# Designing a minibinder against a Rieske domain, swap by swap

Our target is a Rieske domain-containing protein from Alphaproteobacteria, possibly one domain of a longer chain. Rieske domains typically hold an iron-sulfur cluster through cysteines and histidines. Every structure and outcome in this talk is computed, and no binding has been tested at the bench.

Target sequence: MMRHTVCQVNDVLAGGLLYKTAGRTNIILLRLPSGEIKAIASRCPHHGANLAHGCITGYAAGTGPHDVHLERQGEILRCPWHGFEFDIVTRRAVVESSALSLREFKVVIEGDDVVVEA

The site combines a loop running from G62 to V68, histidines H46, H47 and H82, and strand residues including A60, L70, R78 and E85. F84, V95 and S97 lie there too. It offers greasy patches, exposed backbone and a few charges.

The binder is an 82-residue minibinder.

Starting design: RLGVVEERFGDFVITMYAALDSPNAAVVDVRRNGLLLLRTRQEFTSPVLSASARRLPSPDRDVFRIELTSESGEVKAFDHVD

A model of the two together, with the target as the first chain:
């Protein structure tokens, strides 16, 4: 595995998606609710959209129109093409009917540098 | 203002409704035979006004176009492909 300095710590904004290249791999940097920086592959596993154009949102909990409400704001990544959603903490698709998951890369913080192993 | 719109296409049921926590957000559920295939929340800058779904011709997939509009005229549209 090769190490790539891709950005500075303060470049990764809460609630944002930062598109970068780590060597030949296209990645997105984001912040978990804890403040931890996570790196994921930019290609959505659902149908190949660029997740950089998606958004960070909350979990729509409930069974239907009478009880669905927003929880866990900042923990869900929505794909821009089809609205497909992933939990950024667990990396799994939100809907249990899907086994799709986000591909994650190791992140190391070195001073003010964000280093990704890809 | 959007209430609950439900459309059935064979084994598929698409339910589109305003979020309880915000009039500016809508939720779209796609189910097939009761199994939830998609739940997505779409957010607007004004209250959600309308929602519709229609089946698109496709030789080898089930494709549905969902369209949501808000009172300010903002439109969000996407296709569910199964």
């Amino acid at each position: 595995m090769m190490r790539h300095t891709v950005c500075q710590v303060n470049d990764v904004l809460a609630g944002g998606l930062l598109y970068k290249t780590a060597g030949r791999t296209n990645i997105i940097l984001l912040r978990l609710p804890s403040g931890e920086i996570k790196a994921i592959a930019s290609r959505c596993p659902h149908h190949g959209a660029n997740l950089a154009h998606g958004c960070i949102t909350g979990y729509a909990a409930g069974t239907g129109p009478h009880d669905v409400h927003l929880e866990r704001q900042g923990e869900i990544l929505r794909c821009p093409w089809h609205g497909f959603e992933f939990d950024i903490v667990t990396r799994r698709a939100v809907v249990e009917s899907s086994a799709l998951s986000l591909r994650e890369f190791k992140v190391v913080i070195e001073g003010d540098d964000v280093v990704v192993e890809a | 203002r959007l209430g609950v719109v439900e459309e059935r296409f064979g084994d598929f049921v698409i339910t589109m409704y305003a979020a309880l926590d915000s009039p500016n957000a809508a939720v779209v559920d796609v189910r097939r035979n009761g199994l939830l295939l998609l739940r997505t929340r779409q957010e607007f800058t004004s209250p959600v006004l309308s929602a519709s779904a229609r089946r698109l011709p496709s030789p080898d997939r089930d494709v549905f176009r969902i369209e949501l509009t808000s009172e300010s005229g903002e439109v969000k549209a996407f296709d569910h492909v199964d």

Its strand 4, around L35 to E43, supplies much of the modelled interface. In each trial, two swaps are made together on the parent, our best design so far. Try guessing the outcome before I give it.

## Trial 1: L35Y and R39V

Both binder residues sit in strand 4. L35 packs against the target's S97. R39 packs on A60, and its side chain hydrogen-bonds to the backbone of G62 and T63.

The pair is predicted to weaken binding greatly, so the parent stays. The model offers no reliable pose, hence no new contacts to read. A plausible reason is that valine's side chain cannot replace arginine's hydrogen bonds, but L35Y may share the blame.

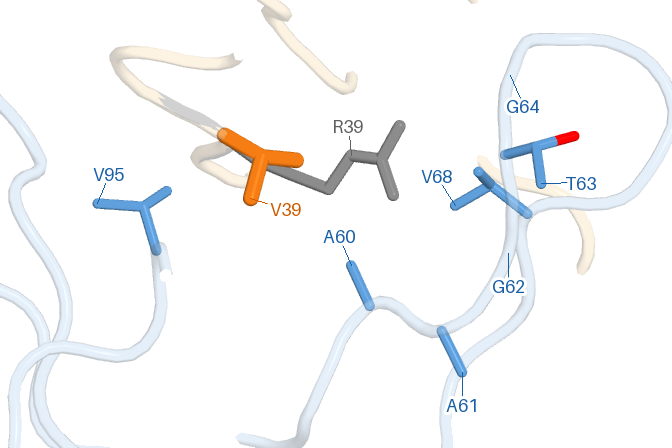
R39V laid onto the earlier design's pose, with the old side chain gray, the new one orange and target residues, including A60, G62 and T63, blue. These views use one predicted model apiece and draw its polar contacts as dashes; only those that persist from model to model count as bonds in the text.

## Trial 2: T40S and T69R

T40, in strand 4, packs on the target's G83 and hydrogen-bonds to its backbone through the side chain. T69, in strand 6, has no steady target contact.

This variant ranks worse, and the parent is kept. Again the pose is too uncertain to interpret. Serine keeps the hydroxyl but loses a methyl group, which may cost some packing; the contribution of T69R is unknown.

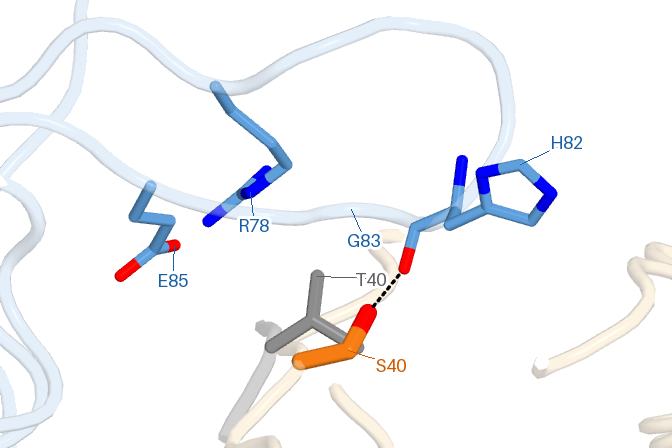
T40S in close-up, with target residues R78, H82, G83 and E85.

## Trial 3: R31G and L35M

R31, in strand 3, reaches the backbone of the target's T63 with a side-chain hydrogen bond. L35 packs on S97.

Predicted affinity falls sharply, and the parent holds its place. No dependable pose emerges. Glycine has no side chain with which to keep R31's bond, a likely part of the loss, though L35M changes at the same time.

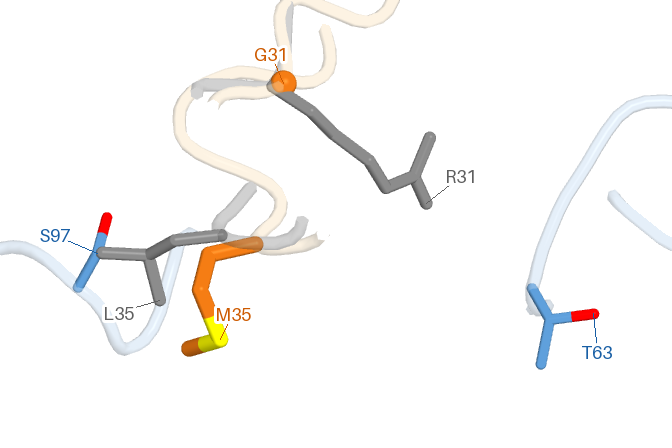
R31G and L35M laid onto the earlier design's pose, with target residues T63 and S97.

## Trial 4: L38I and F78W

L38, in strand 4, packs on the target's F84. F78, in strand 7, packs on H82.

In the prediction the double swap comes out far behind, so we return to the parent. The binding pose is unresolved. Both replacements remain nonpolar, so altered shape seems a likelier problem than lost greasiness, but we cannot say at which position.

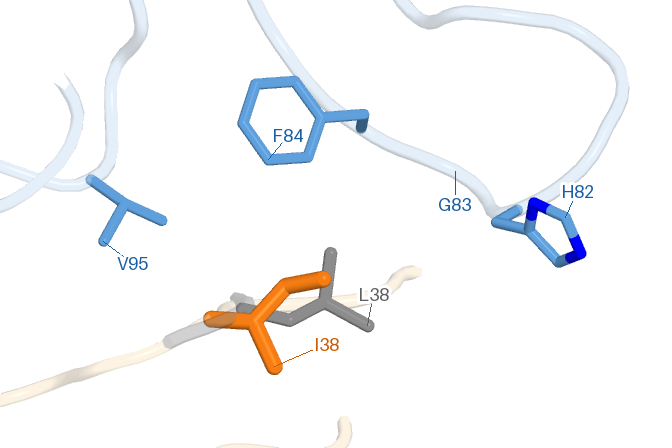
L38I in close-up, with target residues H82, G83, F84 and V95.

## Trial 5: Q42T and E43Q

These neighbors in strand 4 make only light contacts: Q42 with the target's R78 and G83, E43 with T57.

The variant underperforms in silico by a wide margin, and the parent remains. Its pose cannot be trusted, and such faint starting contacts do not explain so large a drop. Threonine is shorter than glutamine, and E43Q removes a negative charge; either might matter.

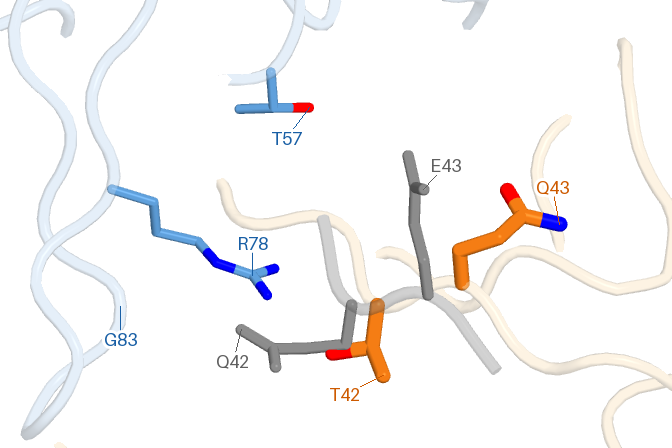
Q42T and E43Q in close-up, with target residues T57, R78 and G83.

## Trial 6: D29W and L37Q

D29, in strand 3, grazes the target's G64. L37, in strand 4, lightly touches F84, V95 and S97.

Binding is predicted to weaken a great deal; the parent carries on. With no settled pose, the contacts cannot tell us why. One possibility is that glutamine's polar group suits the neighborhood of F84 and V95 less well than leucine, but the bulky tryptophan is an equal suspect.

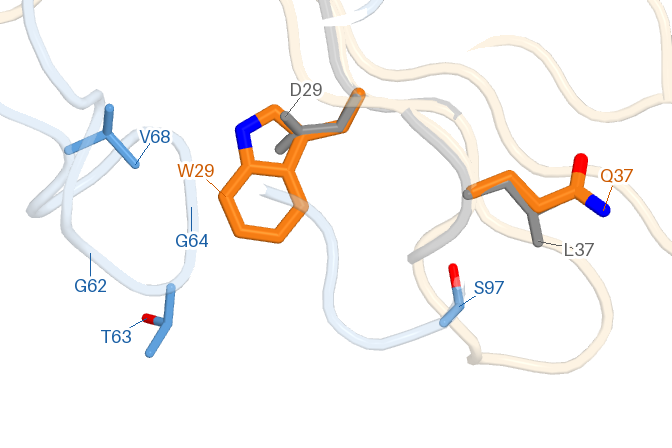
D29W and L37Q laid onto the earlier design's pose, with target residues including G64 and S97.

## Trial 7: D21N and D79K

D21, in a loop, sits lightly against the target's H69 and L70. D79, in strand 7, skims H82.

This one ranks better and becomes the new parent. N21 now packs on H69 and L70, and its side chain hydrogen-bonds to L70's backbone. K79 still only skims H82. Elsewhere, T15 gains packing on P65 and A19 on L70, L20 pairs backbone to backbone with V68, and F78 loses H82. The new bond at N21 probably helps, though D79K is not separated from it.

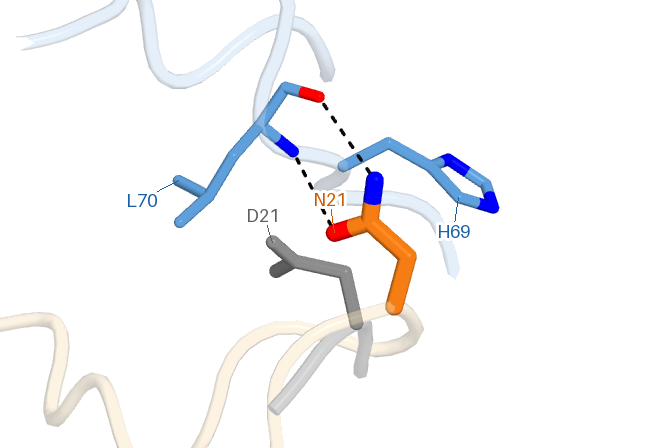
D21N in close-up, with target residues H69 and L70.

## Trial 8: Y17E and R39Y

Y17, in strand 2, packs on the target's G64, P65 and V68. R39 packs on A60, and its side chain now bonds to the backbone of A60, G62 and T63.

The result comes out far behind in the prediction, leaving the parent unchanged. No firm pose is available. A charged glutamate is likely a poor stand-in for an aromatic ring against P65 and V68, while R39Y gives up arginine's charge; the two costs stay entangled.

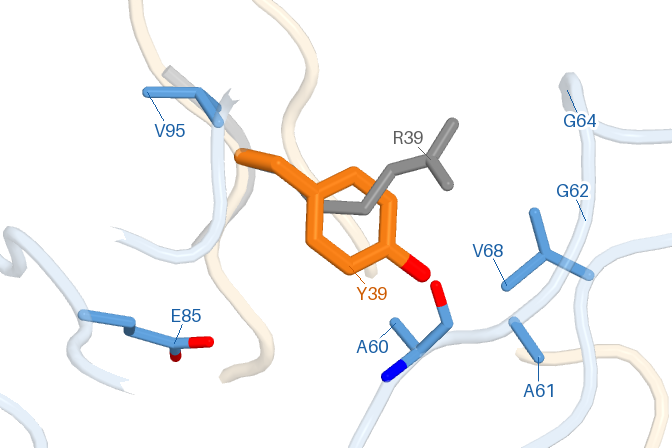
R39Y laid onto the earlier design's pose, with target residues including A60, G62 and G64.

## Trial 9: G10D and T40N

G10, in a loop, has no steady target contact. T40 packs on the target's G83 and bonds to its backbone through the side chain.

The swaps rank worse, so the parent stays. D10 still finds no steady partner, and N40 merely brushes H82 and G83. E43 also loses a salt bridge with R78. The loss of these polar links is a reasonable explanation, without showing which swap causes it.

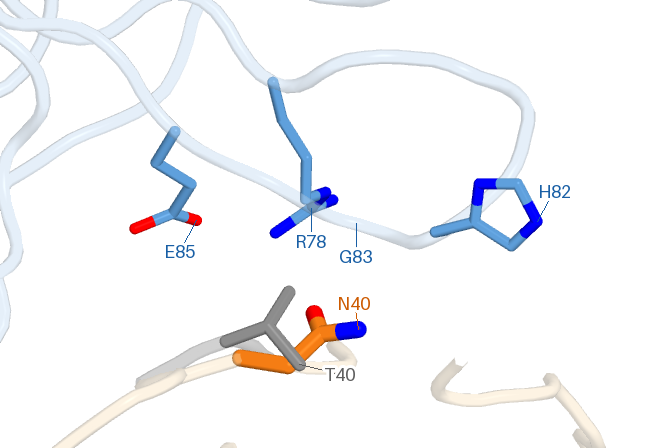
T40N in close-up, with target residues R78, H82, G83 and E85.

## Trial 10: T40N and R41S

T40N returns with a different partner. T40 still holds G83. R41, next door in strand 4, packs on the target's L70, hydrogen-bonds to G58's backbone through its side chain and to R78 through its own backbone, and forms a salt bridge with E85. It also sits close to R78, a like charge.

Predicted affinity rises by a large step, giving us a new parent. N40's side chain bonds to G83's backbone, and S41's backbone bonds to R78 and E85. A25 gains packing on L70, L38 on G83 and Q42 on R78; A19 and N21 lose packing on L70, and R39 loses its bond to T63. Relief of the repulsion between R41 and R78 may outweigh the lost salt bridge.

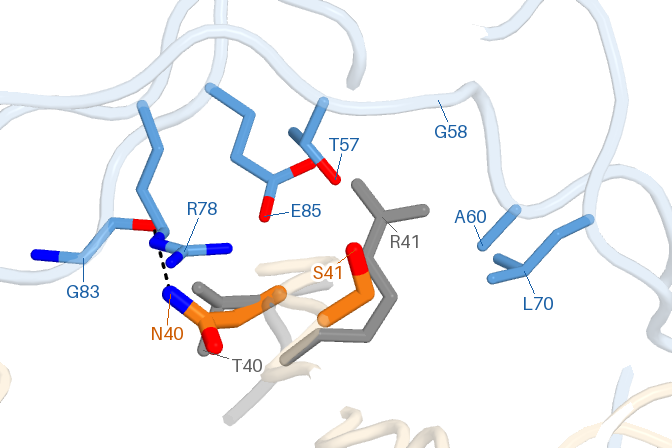
T40N and R41S in close-up, with target residues including L70, R78, G83 and E85.

## Trial 11: Y17M and E43F

Y17 packs on the target's G64, P65 and V68; E43 now packs on L70.

The variant is predicted to bind much more weakly, and the parent is retained. M17 keeps P65 and V68 but loses G64, while F43 still packs on L70. A19 gains L70 and S41 a hydrogen bond to T57, but T15 loses P65, L38 loses G83 and Q42 loses R78. Methionine's lack of an aromatic ring may contribute.

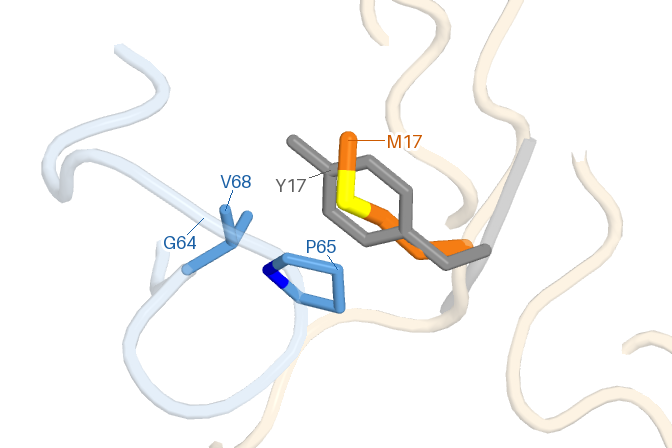
Y17M in close-up, with target residues G64, P65 and V68.

## Trial 12: T15M and V81T

T15, in strand 2, packs on the target's P65. V81, in a loop near the binder's end, packs on H82.

Against the parent, which remains in place, this pair ranks worse. M15 keeps P65, but T81 only grazes H46, H47 and H82. A19 gains L70, while L38 loses G83 and H80 loses both F84 and its side-chain bond to H82's backbone. Threonine is more polar than valine, which may explain the weaker packing at 81.

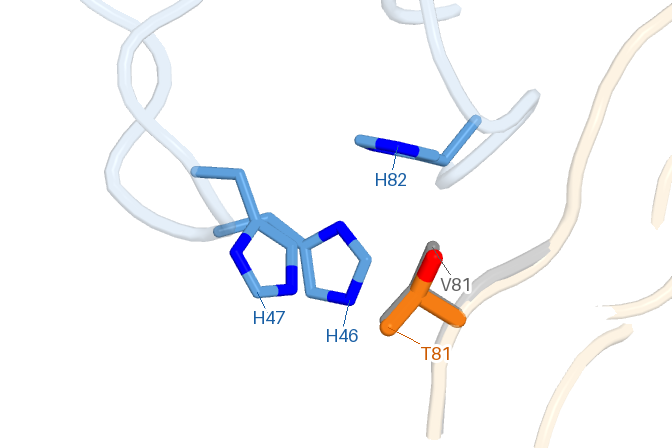
V81T in close-up, with target residues H46, H47 and H82.

## Trial 13: L20V and V81Y

L20, in a loop, packs on the target's H66, D67 and V68 and shares a backbone-to-backbone bond with V68. V81 packs on H82.

The double swap outperforms the parent in silico and replaces it. V20 keeps all those contacts and adds H69. Y81 packs on H46, H47 and H82, hydrogen-bonds to H82, and bonds to H46 through its backbone. Tyrosine's larger aromatic side chain plausibly suits this histidine cluster, although L20V may help too.

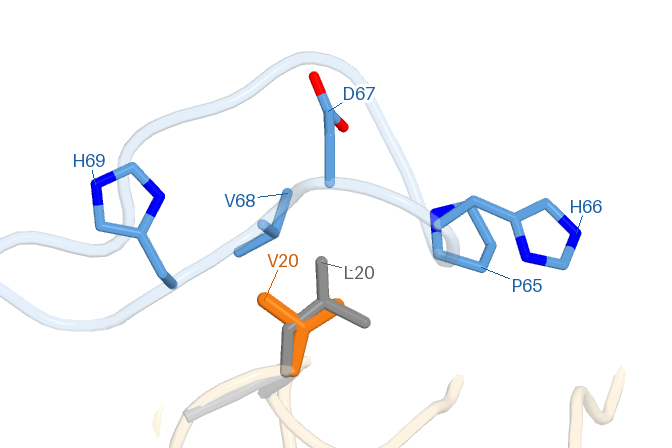
L20V in close-up, with target residues P65, H66, D67, V68 and H69.

## Trial 14: F78Y and K79R

F78 packs on the target's H82 and G83. Its neighbor K79 lightly touches W81 and H82.

Predicted affinity falls, and the parent survives. Both new residues keep the same direct contacts. Elsewhere, R39's side chain trades A60's backbone for T63's, N40 adds packing on R78 and E85, H80 loses F84 and Y81 loses H46. Tyrosine's added polar hydroxyl might be unwelcome, but the local contacts do not settle it.

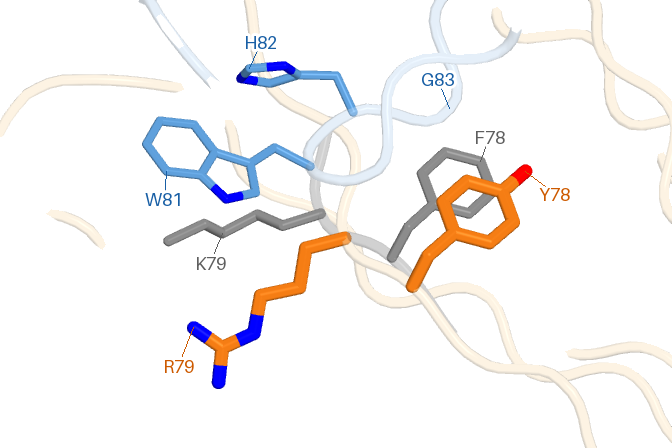
F78Y and K79R in close-up, with target residues W81, H82 and G83.

## Trial 15: L38V and Q42E

L38 packs on the target's G83 and F84, and Q42 packs on R78.

This variant lands far behind in the prediction, so the parent stands. V38 keeps G83 but loses F84, while E42 forms a salt bridge with R78. A19 gains L70 and N40 gains R78; V20 loses H66, L36 loses its backbone bond to S97, and R39 swaps A60's backbone for T63's. Valine's smaller side chain likely fills less space beside F84, and the new salt bridge does not make up the difference.

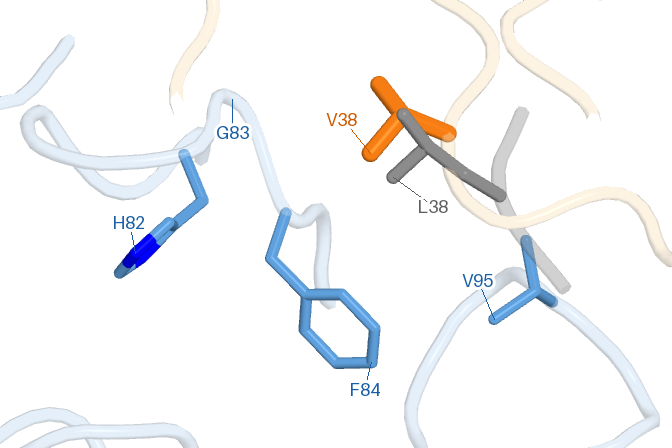
L38V in close-up, with target residues H82, G83, F84 and V95.

## Trial 16: Y17F and V27L

Y17 packs on the target's G64, P65 and V68. V27, in strand 3, packs on V68.

The pair ranks far worse, and the parent is kept. Yet F17 holds all three contacts, and L27 adds A60 to V68. The visible losses lie elsewhere: L38 and F78 each lose G83, and E43 loses L70. Losing tyrosine's hydroxyl or enlarging residue 27 could be responsible, but the contacts do not decide.

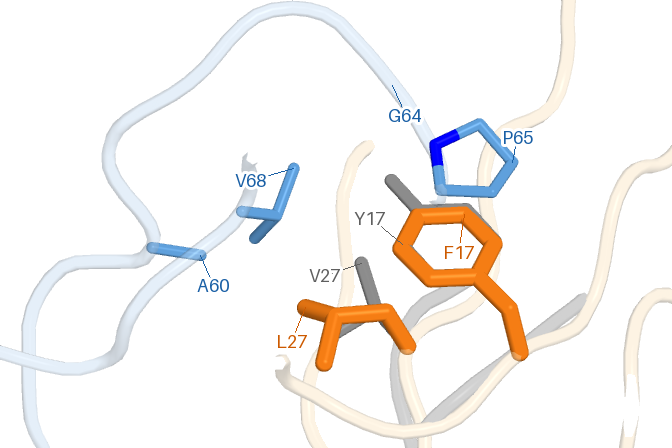
Y17F and V27L in close-up, with target residues A60, G64, P65 and V68.

## Trial 17: R39N and K79T

R39 packs on the target's A60, and its side chain bonds to the backbone of A60 and G62. K79 lightly touches W81 and H82.

Binding is predicted to weaken severely, so the parent is not replaced. N39 keeps only the bond to A60's backbone; T79 touches the same residues as before. V27 gains A60, E43 a hydrogen bond to T57, and D82 a backbone bond to H47. R31 loses T63, H80 loses F84 and Y81 loses H46. Asparagine is shorter than arginine, which probably limits its reach.

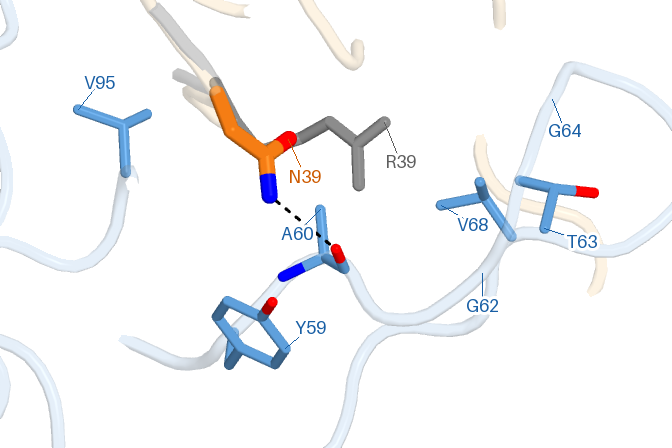
R39N in close-up, with target residues including A60, G62 and T63.

## The design we end with

The overall best is the parent established in trial 13. It carries L20V, D21N, T40N, R41S, D79K and V81Y, and is predicted to bind far better than the starting design.

Final design: RLGVVEERFGDFVITMYAAVNSPNAAVVDVRRNGLLLLRNSQEFTSPVLSASARRLPSPDRDVFRIELTSESGEVKAFKHYD

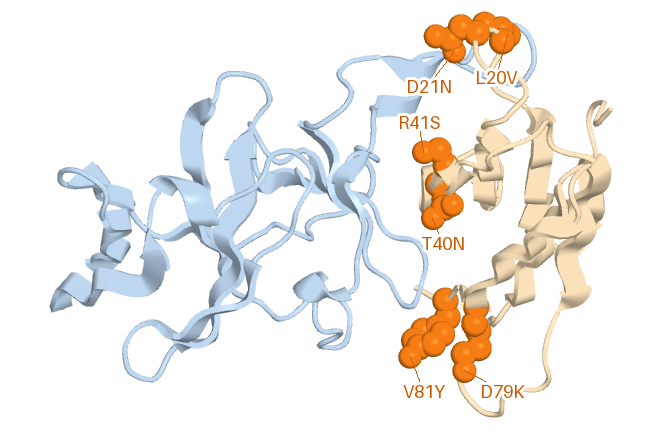
The whole final complex, target pale blue and binder pale orange, with side chains that differ from the start shown as orange spheres.

## What this target wants from a binder

The predictions favor a strand 4 that combines greasy packing with well-placed polar groups. Keep leucine at 35 and 38, facing S97 and the G83-F84 patch; every replacement tried there ranks far worse, always with a partner swap. Keep arginine at 39: valine, tyrosine and asparagine all come with large predicted losses. At 40, a small polar side chain that bonds to G83's backbone looks useful, but asparagine's value depends on context. At 41, serine beside N40 is favored over arginine, consistent with avoiding extra positive charge near R78.

Around the edges, tyrosine at 17 suits the G64-P65-V68 surface better than glutamate, methionine or even phenylalanine in these paired tests. Asparagine at 21 can bond to L70's backbone, and R31 looks worth keeping for T63. Near the histidines, the predictions favor phenylalanine at 78 and tyrosine at 81, with threonine at 81 a poorer choice.

Avoid trimming side chains that reach the target's backbone, and be wary of changing strand 4 positions even when their contacts look faint, as at 37, 42 and 43. Because swaps came in pairs, these are leads for single-swap tests, not settled rules.